# Designing a nanobody against YgiN

The target is the quinol monooxygenase YgiN from Actinomycetes.

Target sequence: MTLCHPPLTGAEIAIIGQGVIDESRRADLMERLEVLRRIAADEPGTLAWQWYCDLKDPSVLCVYELYSDREALDLHREHVLHLLPGVGECFSTPIAPRRVRPMASRA

Starting nanobody, numbered sequentially: QVQLQESGGGLVQAGGSLRLSCKASGITSNILLITWYRQAPGKERELVALIITGDYKFTVDSVKGRFTISRDNVQNTVYLEMNNLKPEDTAVYYCNAVLKNFRDNYWGQGTQVTVSS

Co-folded model of the target and the binder:
């Protein structure tokens, strides 16, 4: 949607990554992702929480999550810690998440 | 702070039903989700069902169709309706509360469910 979004403060942390869905577990994964989405929607510092399928290969699932700061990321992880193993079981290739920050080139 | 108290456990024959209650007290308006876990002797604690703000519910496959989670916001109580109970459902059942603004979560003391064959 957005070519532009509100300026980031610089304290944000984003999670990006991808994994391959175990297709026999897709329905279970979708239900579990809805749980995580609803938790994220009620978290004060979770600014975006989005999971996508690759345009060419619907079994490849891509993630984008955005947190206002490190505390917000840590809070989300605490909220969902006991739910993550069940999500992980739905992938044939596990998500390898990367934690990234806004580019700090504003000198 | 939040305190949780479970009740409703007991001994029941296979095929029977029980309703567990998890009563929350303290600052309950900040609860993000309530989760029922169970732990059988010699096994790790496992997720059974959860309910989130706005009454979205999730139940694990092993009990789907037999267990139903629900909430009464007037009583600040979350229920686990357990039907068609099996011996493998025997465990201590715990409720857990996660708050929107805190890292820590809160546990009840547990209630024993024993299903005889």
């Amino acid at each position: 949607m957005t070519l532009c979004h509100p300026p980031l403060t610089g304290a944000e942390i984003a999670i990006i990554g991808q994994g391959v869905i175990d297709e026999s577990r897709r329905a279970d994964l979708m239900e579990r992702l809805e749980v995580l989405r609803r938790i994220a929607a009620d978290e004060p510092g979770t600014l975006a929480w989005q999971w996508y399928c690759d345009l060419k290969d619907p079994s490849v699932l891509c993630v984008y999550e955005l947190y206002s700061d490190r505390e917000a990321l840590d809070l989300h992880r605490e909220h969902v810690l006991h739910l993550l193993p069940g999500v992980g079981e739905c992938f044939s290739t596990p998500i390898a998440p990367r934690r990234v920050r806004p580019m700090a080139s504003r000198a | 702070q939040v305190q949780l108290q479970e009740s409703g456990g007991g001994l029941v024959q296979a095929g029977g039903s029980l309703r567990l209650s998890c009563k929350a007290s303290g600052i309950t308006s900040n609860i993000l989700l309530i989760t029922w876990y169970r732990q059988a002797p010699g096994k790790e604690r496992e997720l059974v069902a959860l309910i989130i703000t706005g009454d979205y519910k999730f139940t694990v496959d092993s009990v789907k169709g037999r267990f139903t989670i629900s909430r009464d916001n007037v009583q600040n109580t979350v229920y686990l309706e357990m039907n068609n109970l099996k011996p493998e459902d025997t465990a201590v059942y715990y409720c857990n509360a996660v708050l929107k603004n805190f890292r820590d979560n809160y546990w009840g003391q547990g209630t024993q469910v024993t299903v005889s064959s």

All structures and binding effects here are computed estimates that still need experimental testing.

## The three CDR loops

Design 1. What happens with isoleucine in place of Thr28 in the nanobody's CDR1 and serine in place of Asn101 in CDR3?

Result: Computed binding is about unchanged, so the starting nanobody remains the current lead. Neither side chain at position 28 makes steady contact. Asn101 only grazes target Pro44 and Leu75, and serine still grazes Leu75.

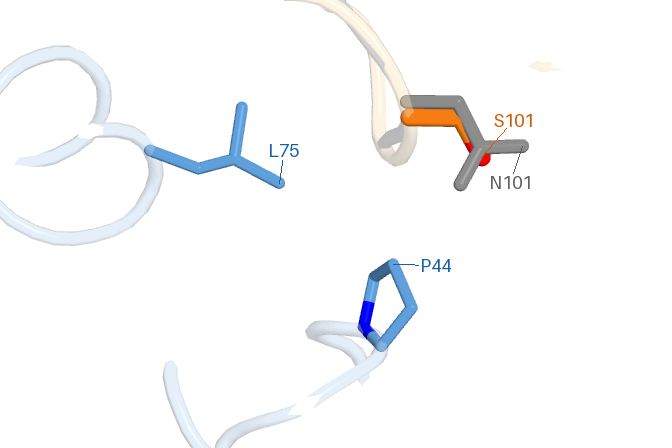
Serine (orange) in place of Asn101 (gray), with target Pro44 and Leu75 (blue). Only one of the repeated predictions is pictured each time, with dashes for its possible hydrogen bonds; the text counts only contacts that most of the models share.

Design 2. How does CDR2 respond to arginine in place of Leu50 and valine in place of Tyr56?

Result: Predicted affinity decreases sharply. Leu50 rests against target Val35 and Leu83, and Tyr56 against Glu34, Val35 and Arg38. No reliable pose emerges, perhaps because a charge suits that nonpolar patch poorly.

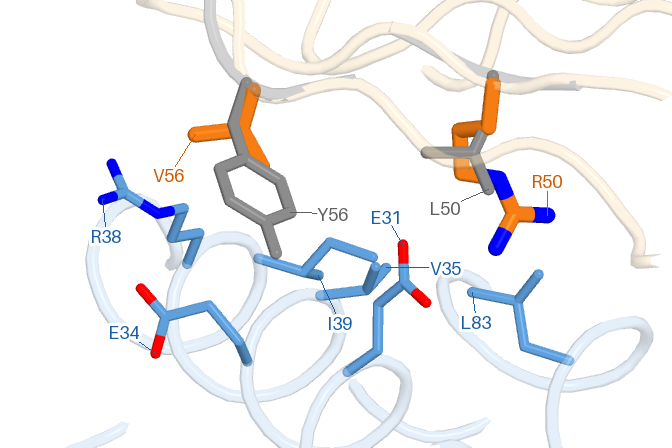
Arg50 and Val56 overlaid on the earlier pose, with target Val35, Arg38 and Leu83.

Design 3. What about isoleucine in place of Thr28 with valine in place of Ile52 in CDR2?

Result: The modelled interface improves, and both substitutions enter the current lead. Position 28 still lacks steady contact, while position 52 trades target Val35 and Ile39 for Arg38. The shorter side chain may let CDR2 settle differently, though its effect is not isolated.

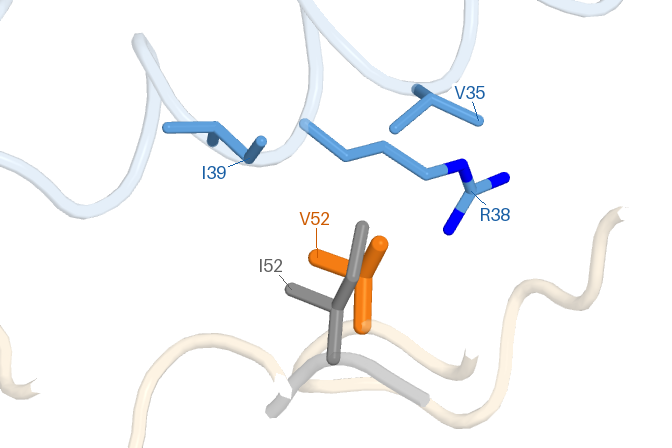
Valine in place of Ile52, with target Val35, Arg38 and Ile39.

Design 4. What follows from isoleucine in place of Leu33 in CDR1 and valine in place of Gly54 in CDR2?

Result: The predicted effect is strongly negative, with no dependable pose. Leu33 only brushes target Ile39, His79 and Leu83, and Gly54 brushes Arg38. Such light contacts explain little, but branching next to the backbone might strain the loops.

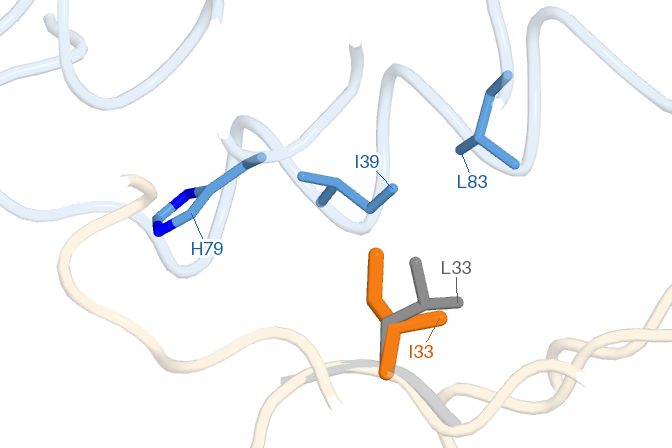
Ile33 overlaid on the earlier pose, with target Ile39, His79 and Leu83.

Design 5. How do methionine in place of Leu32 in CDR1 and asparagine in place of Lys100 in CDR3 fare?

Result: Computed binding goes down steeply, and placement becomes uncertain. Leu32 sits against target Ile39, Asp42 and His79, whereas Lys100 only skims the surface. Flexible methionine may not reproduce leucine's fit.

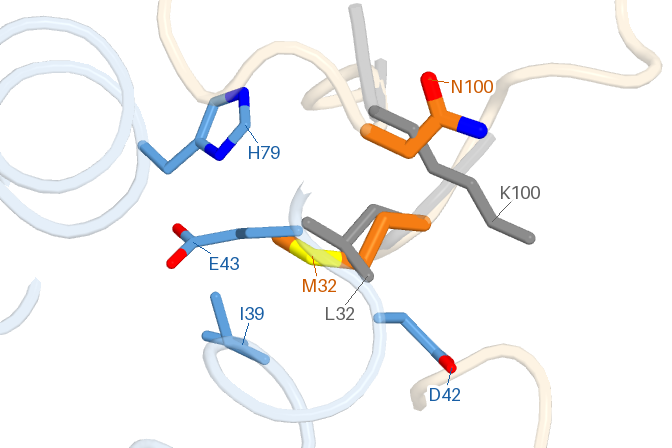
Met32 and Asn100 overlaid on the earlier pose, with target Ile39, Asp42 and His79.

## CDR2 and the target helix around Val35

Design 6. What comes of methionine in place of Leu50 and threonine in place of Lys100?

Result: The modelled interface deteriorates badly, leaving no credible pose. Leu50 meets target Val35 in the current lead. Methionine is also nonpolar, so either shape matters here or Lys100 contributes more than its faint contacts suggest.

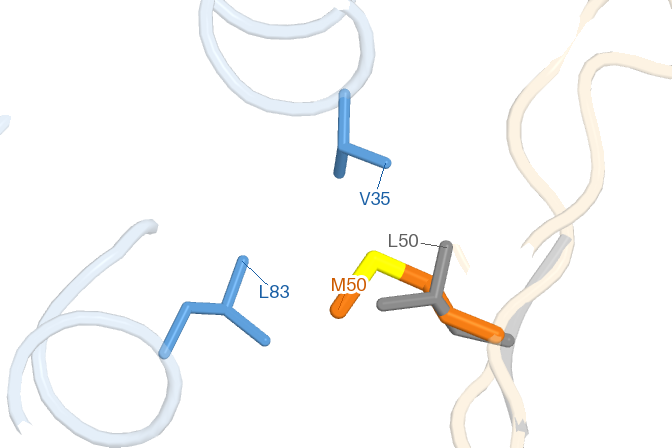
Met50 overlaid on the earlier pose, with target Val35 and Leu83.

Design 7. What about tryptophan in place of Leu50 and lysine in place of Thr53, both in CDR2?

Result: Predicted affinity decreases greatly, and the nanobody cannot be placed reliably. Thr53 touches target Asp42, which lysine could in principle attract, but two larger side chains may crowd the surface from Val35 to Asp42.

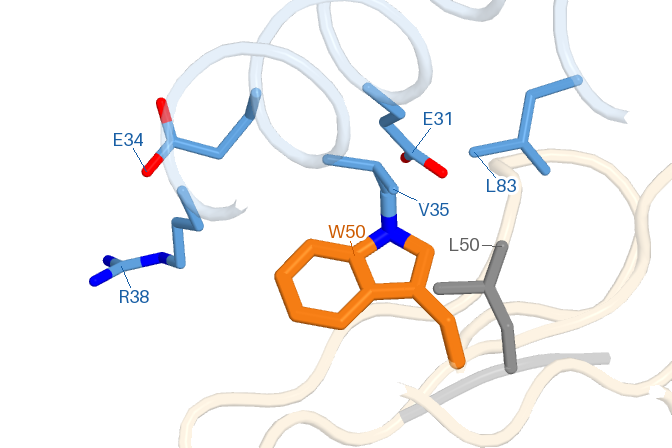
Tryptophan in place of Leu50, with target Val35, Arg38 and Leu83.

Design 8. How does CDR2 take tyrosine in place of Val52 and glutamine in place of Phe58?

Result: Computed binding goes far down, without a trustworthy pose. Tyrosine may be too bulky where valine meets target Arg38, and glutamine removes the ring lying against target Glu31, Arg32 and Val35.

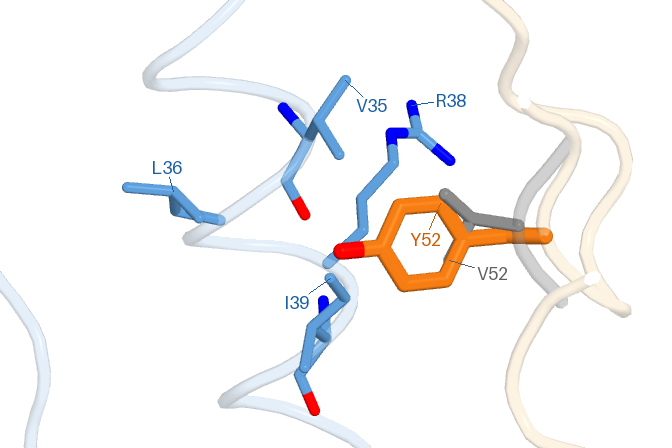
Tyr52 overlaid on the earlier pose, with target Val35, Arg38 and Ile39.

Design 9. What happens with threonine in place of both Tyr56 in CDR2 and Phe102 in CDR3?

Result: The predicted effect is roughly neutral, and the current lead stays. Thr56 still reaches target Glu34, Val35 and Arg38, suggesting that the ring is dispensable. Position 102 loses its backbone hydrogen bond to target His79. Elsewhere, Asn101 gains target Pro44, while Leu50 leaves Val35 and Arg103 leaves Leu75.

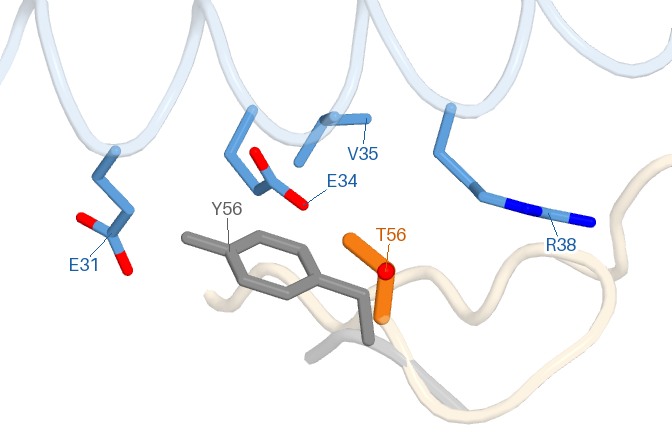
Threonine in place of Tyr56, with target Glu34, Val35 and Arg38.

## CDR1 and its neighbouring loops

Design 10. What follows from arginine in place of Leu32 and phenylalanine in place of Arg103 in CDR3?

Result: The modelled interface deteriorates severely and adopts a different pose. Position 32 gives up target Ile39, Asp42 and His79 for a glancing touch on Glu31. Arg103 lay along target Leu75 and Glu78, but phenylalanine finds no steady partner.

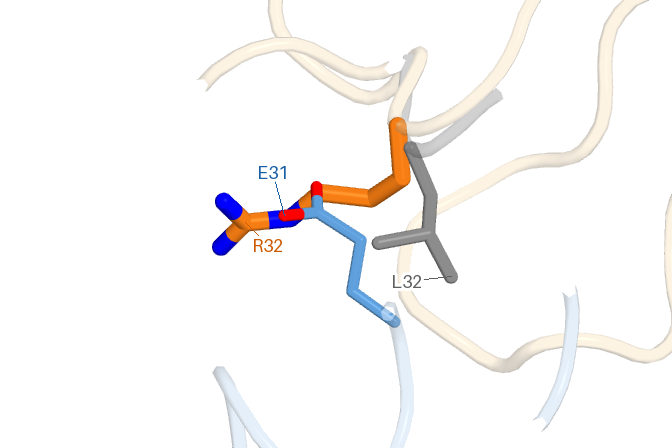
Arginine in place of Leu32 beside target Glu31, with the earlier binder overlaid on the new pose.

Design 11. How do phenylalanine in place of Leu33 and leucine in place of Arg103 fare?

Result: The predicted effect is very negative, and no convincing pose forms. A ring could crowd the space beside target Ile39, His79 and Leu83, while leucine removes a positive charge near target Glu78.

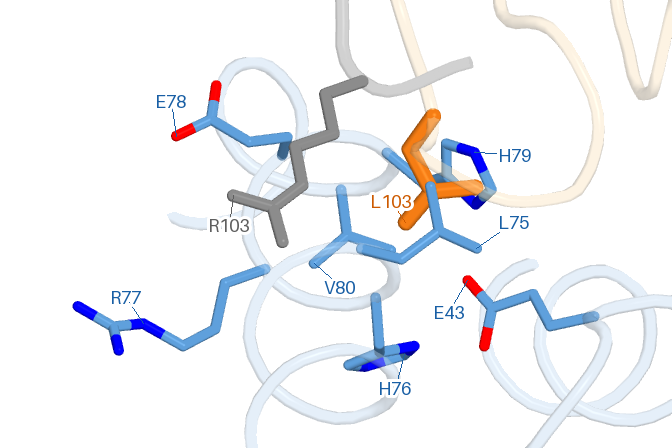
Leu103 overlaid on the earlier pose, with target Leu75, Glu78 and His79.

Design 12. What about asparagine in place of Leu50 and lysine in place of Tyr56?

Result: Predicted affinity decreases steeply, with the pose unresolved. Both original residues touch target Val35, whose nonpolar side chain probably suits these polar replacements poorly, even with target Glu34 nearby to attract lysine.

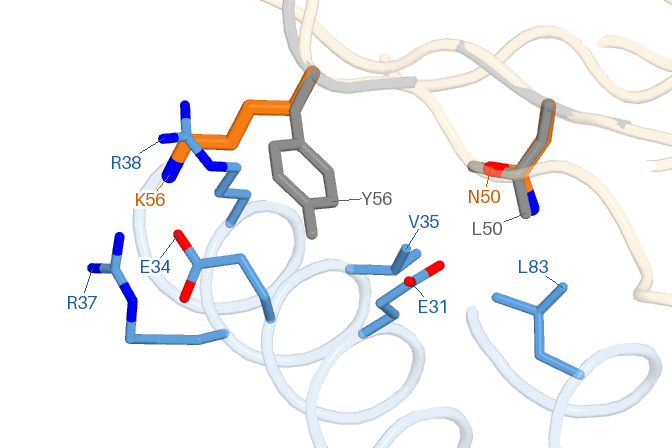
Asn50 and Lys56 overlaid on the earlier pose, with target Glu34, Val35 and Arg38.

Design 13. What comes of phenylalanine in place of Leu32 and tryptophan in place of Phe58?

Result: Computed binding goes down sharply. Phe32 keeps target Ile39 and His79 but loses Asp42, and Trp58 keeps only target Val35. The pose shifts, parting Val52 from target Arg38 and Tyr56 from target Glu34. The extra bulk seems to displace the nanobody.

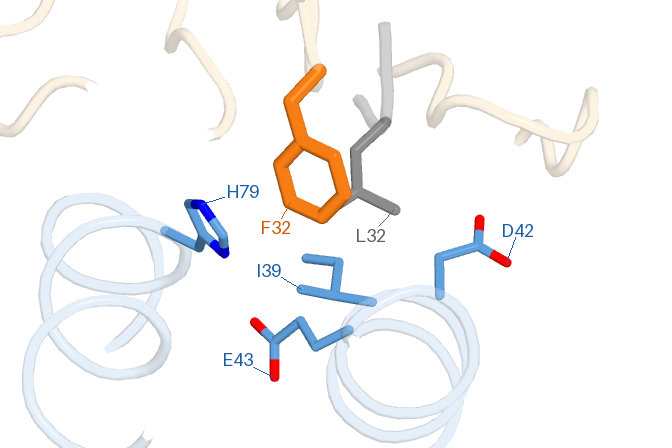
Phenylalanine in place of Leu32, with target Ile39, Asp42 and His79.

Design 14. What happens with arginine in place of Leu32 and tyrosine in place of Phe102?

Result: The modelled interface deteriorates greatly, with no reliable placement. Tyrosine could in principle keep the backbone hydrogen bond to target His79, so losing leucine's fit against target Ile39 is a plausible, though unproven, cause.

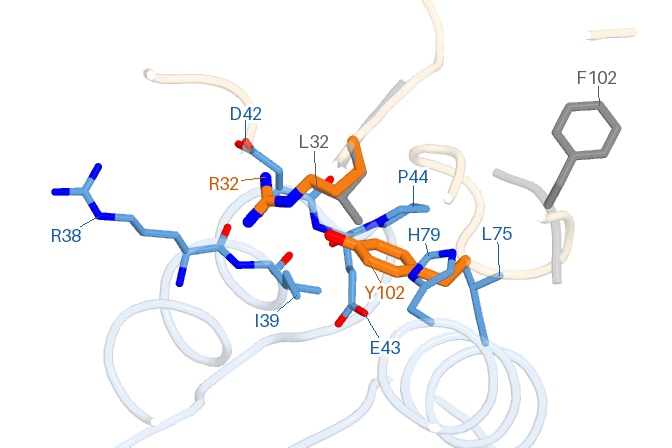
Arg32 and Tyr102 overlaid on the earlier pose, with target Ile39, Asp42 and His79.

Design 15. What about arginine in place of Leu32 with aspartate in place of Leu99 in CDR3?

Result: Predicted affinity decreases. In a different pose, Arg32 forms a salt bridge with target Glu31, while position 99 loses its backbone hydrogen bond to target His79. The new charge pair apparently cannot repay the lost contacts.

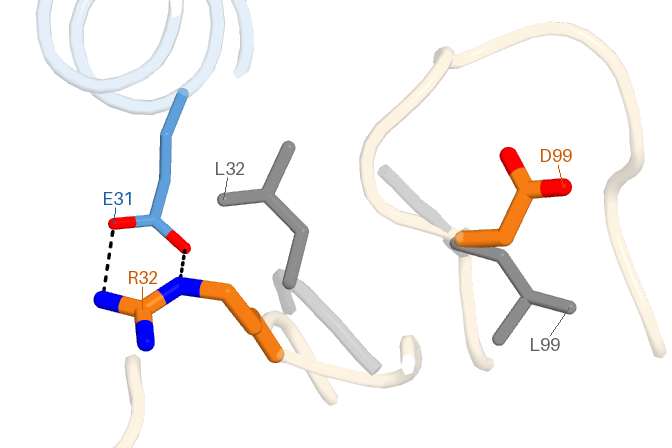
Arg32 and Asp99 with target Glu31, the earlier binder overlaid on the new pose.

## CDR3 near target His79, together with CDR2

Design 16. How does CDR3 respond to arginine in place of Lys100 and serine in place of Arg103?

Result: The predicted effect is strongly negative, and the pose is uncertain. Position 100 keeps its charge, but short, neutral serine probably cannot replace arginine along target Leu75 and Glu78.

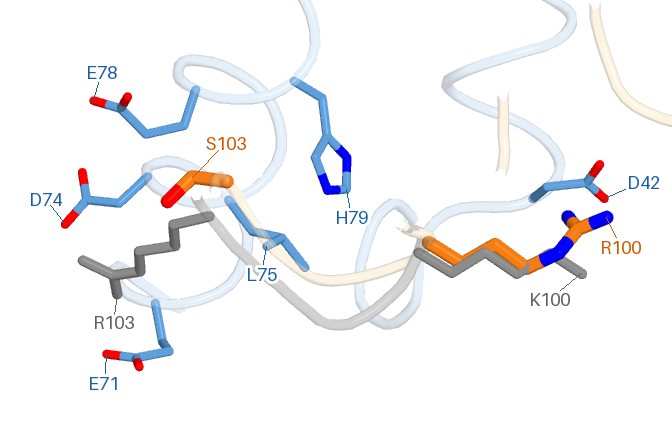
Arg100 and Ser103 overlaid on the earlier pose, with target Asp42, Leu75 and Glu78.

Design 17. What follows from aspartate in place of Gly54 in CDR2 and lysine in place of Val98 in CDR3?

Result: Computed binding goes up, and both substitutions join the current lead. Asp54 has no steady partner, and Lys98 rests on target His79 as valine did, so direct contacts do not explain the gain.

The interface may instead benefit from resettling. Framework Leu47 gains target Pro85, Phe58 gains target Leu84 and Asn101 gains target Pro44, while Leu50, Tyr56 and Phe58 all leave target Val35.

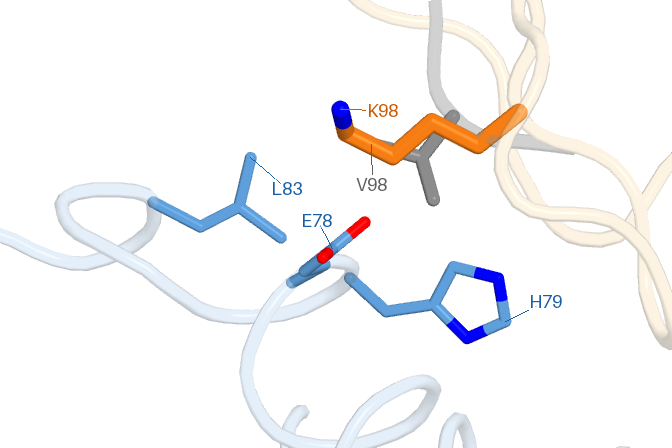
Lysine in place of Val98, with target Glu78, His79 and Leu83.

Design 18. How do arginine in place of Tyr56 and tyrosine in place of Lys100 fare?

Result: Predicted affinity decreases greatly, with no dependable pose. Tyr56 lies against target Glu34 and Arg38, and the latter might repel arginine. Lys100 now touches target Asp42, where tyrosine would remove a complementary charge.

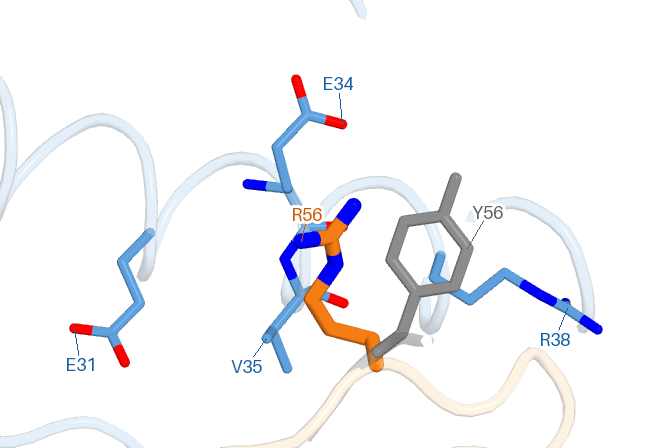
Arg56 overlaid on the earlier pose, with target Glu34, Val35 and Arg38.

Design 19. What comes of phenylalanine in place of Tyr56 and glutamate in place of Leu99?

Result: The modelled interface deteriorates severely, and no clear pose emerges. Phenylalanine removes just a hydroxyl from the ring beside target Glu34 and Arg38. Glutamate may unsettle the backbone that bonds to target His79, consistent with design 15, though neither design isolates position 99.

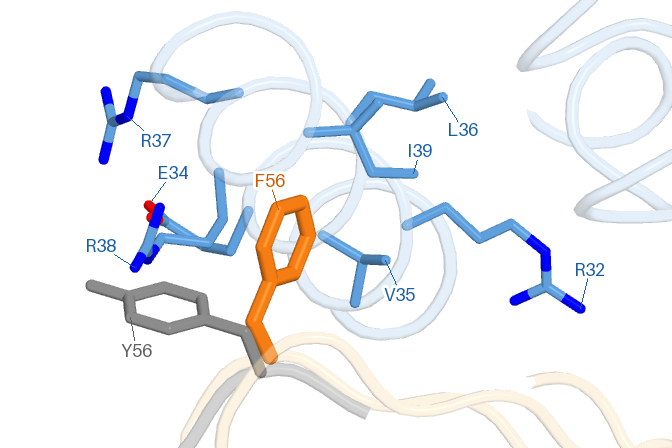
Phe56 overlaid on the earlier pose, with target Glu34, Val35 and Arg38.

## The whole interface

The best overall is design 17: QVQLQESGGGLVQAGGSLRLSCKASGIISNILLITWYRQAPGKERELVALIVTDDYKFTVDSVKGRFTISRDNVQNTVYLEMNNLKPEDTAVYYCNAKLKNFRDNYWGQGTQVTVSS

It carries isoleucine in place of Thr28, valine in place of Ile52, aspartate in place of Gly54 and lysine in place of Val98. Its computed binding is far better than the starting nanobody's, with moderate confidence in the modelled interface.

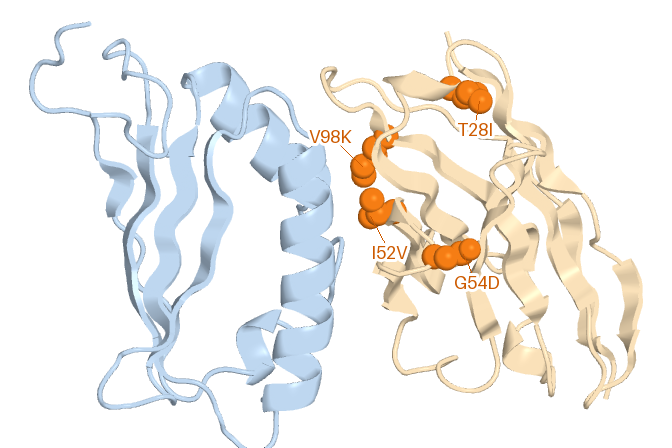
The final complex, with the target pale blue, the binder pale orange and the changed side chains as orange spheres.

Because substitutions come in pairs, preferences at single positions are inferences. The predictions favor moderately sized nonpolar side chains at the centre: Leu32 against target Ile39, Asp42 and His79, Leu33 and Leu50 against target Leu83, and Val52 against target Arg38 and Ile39. Alongside, Phe58 covers target Glu31, Arg32 and Leu84. Tyr56 meets target Glu34 and Arg38, although threonine is tolerated there in one design.

Around this centre, they favor Leu99 with its backbone bond to target His79, Lys98 beside it, and positive side chains facing acids. Lys100 touches target Asp42, while framework Lys64 and CDR3 Arg103 form salt bridges with target Glu31 and Glu78, respectively. The predictions disfavor charge or extra bulk at binder positions 32 and 50, bulkier aromatics at 33, 52 and 58, acids at 99, and replacing Lys100 or Arg103.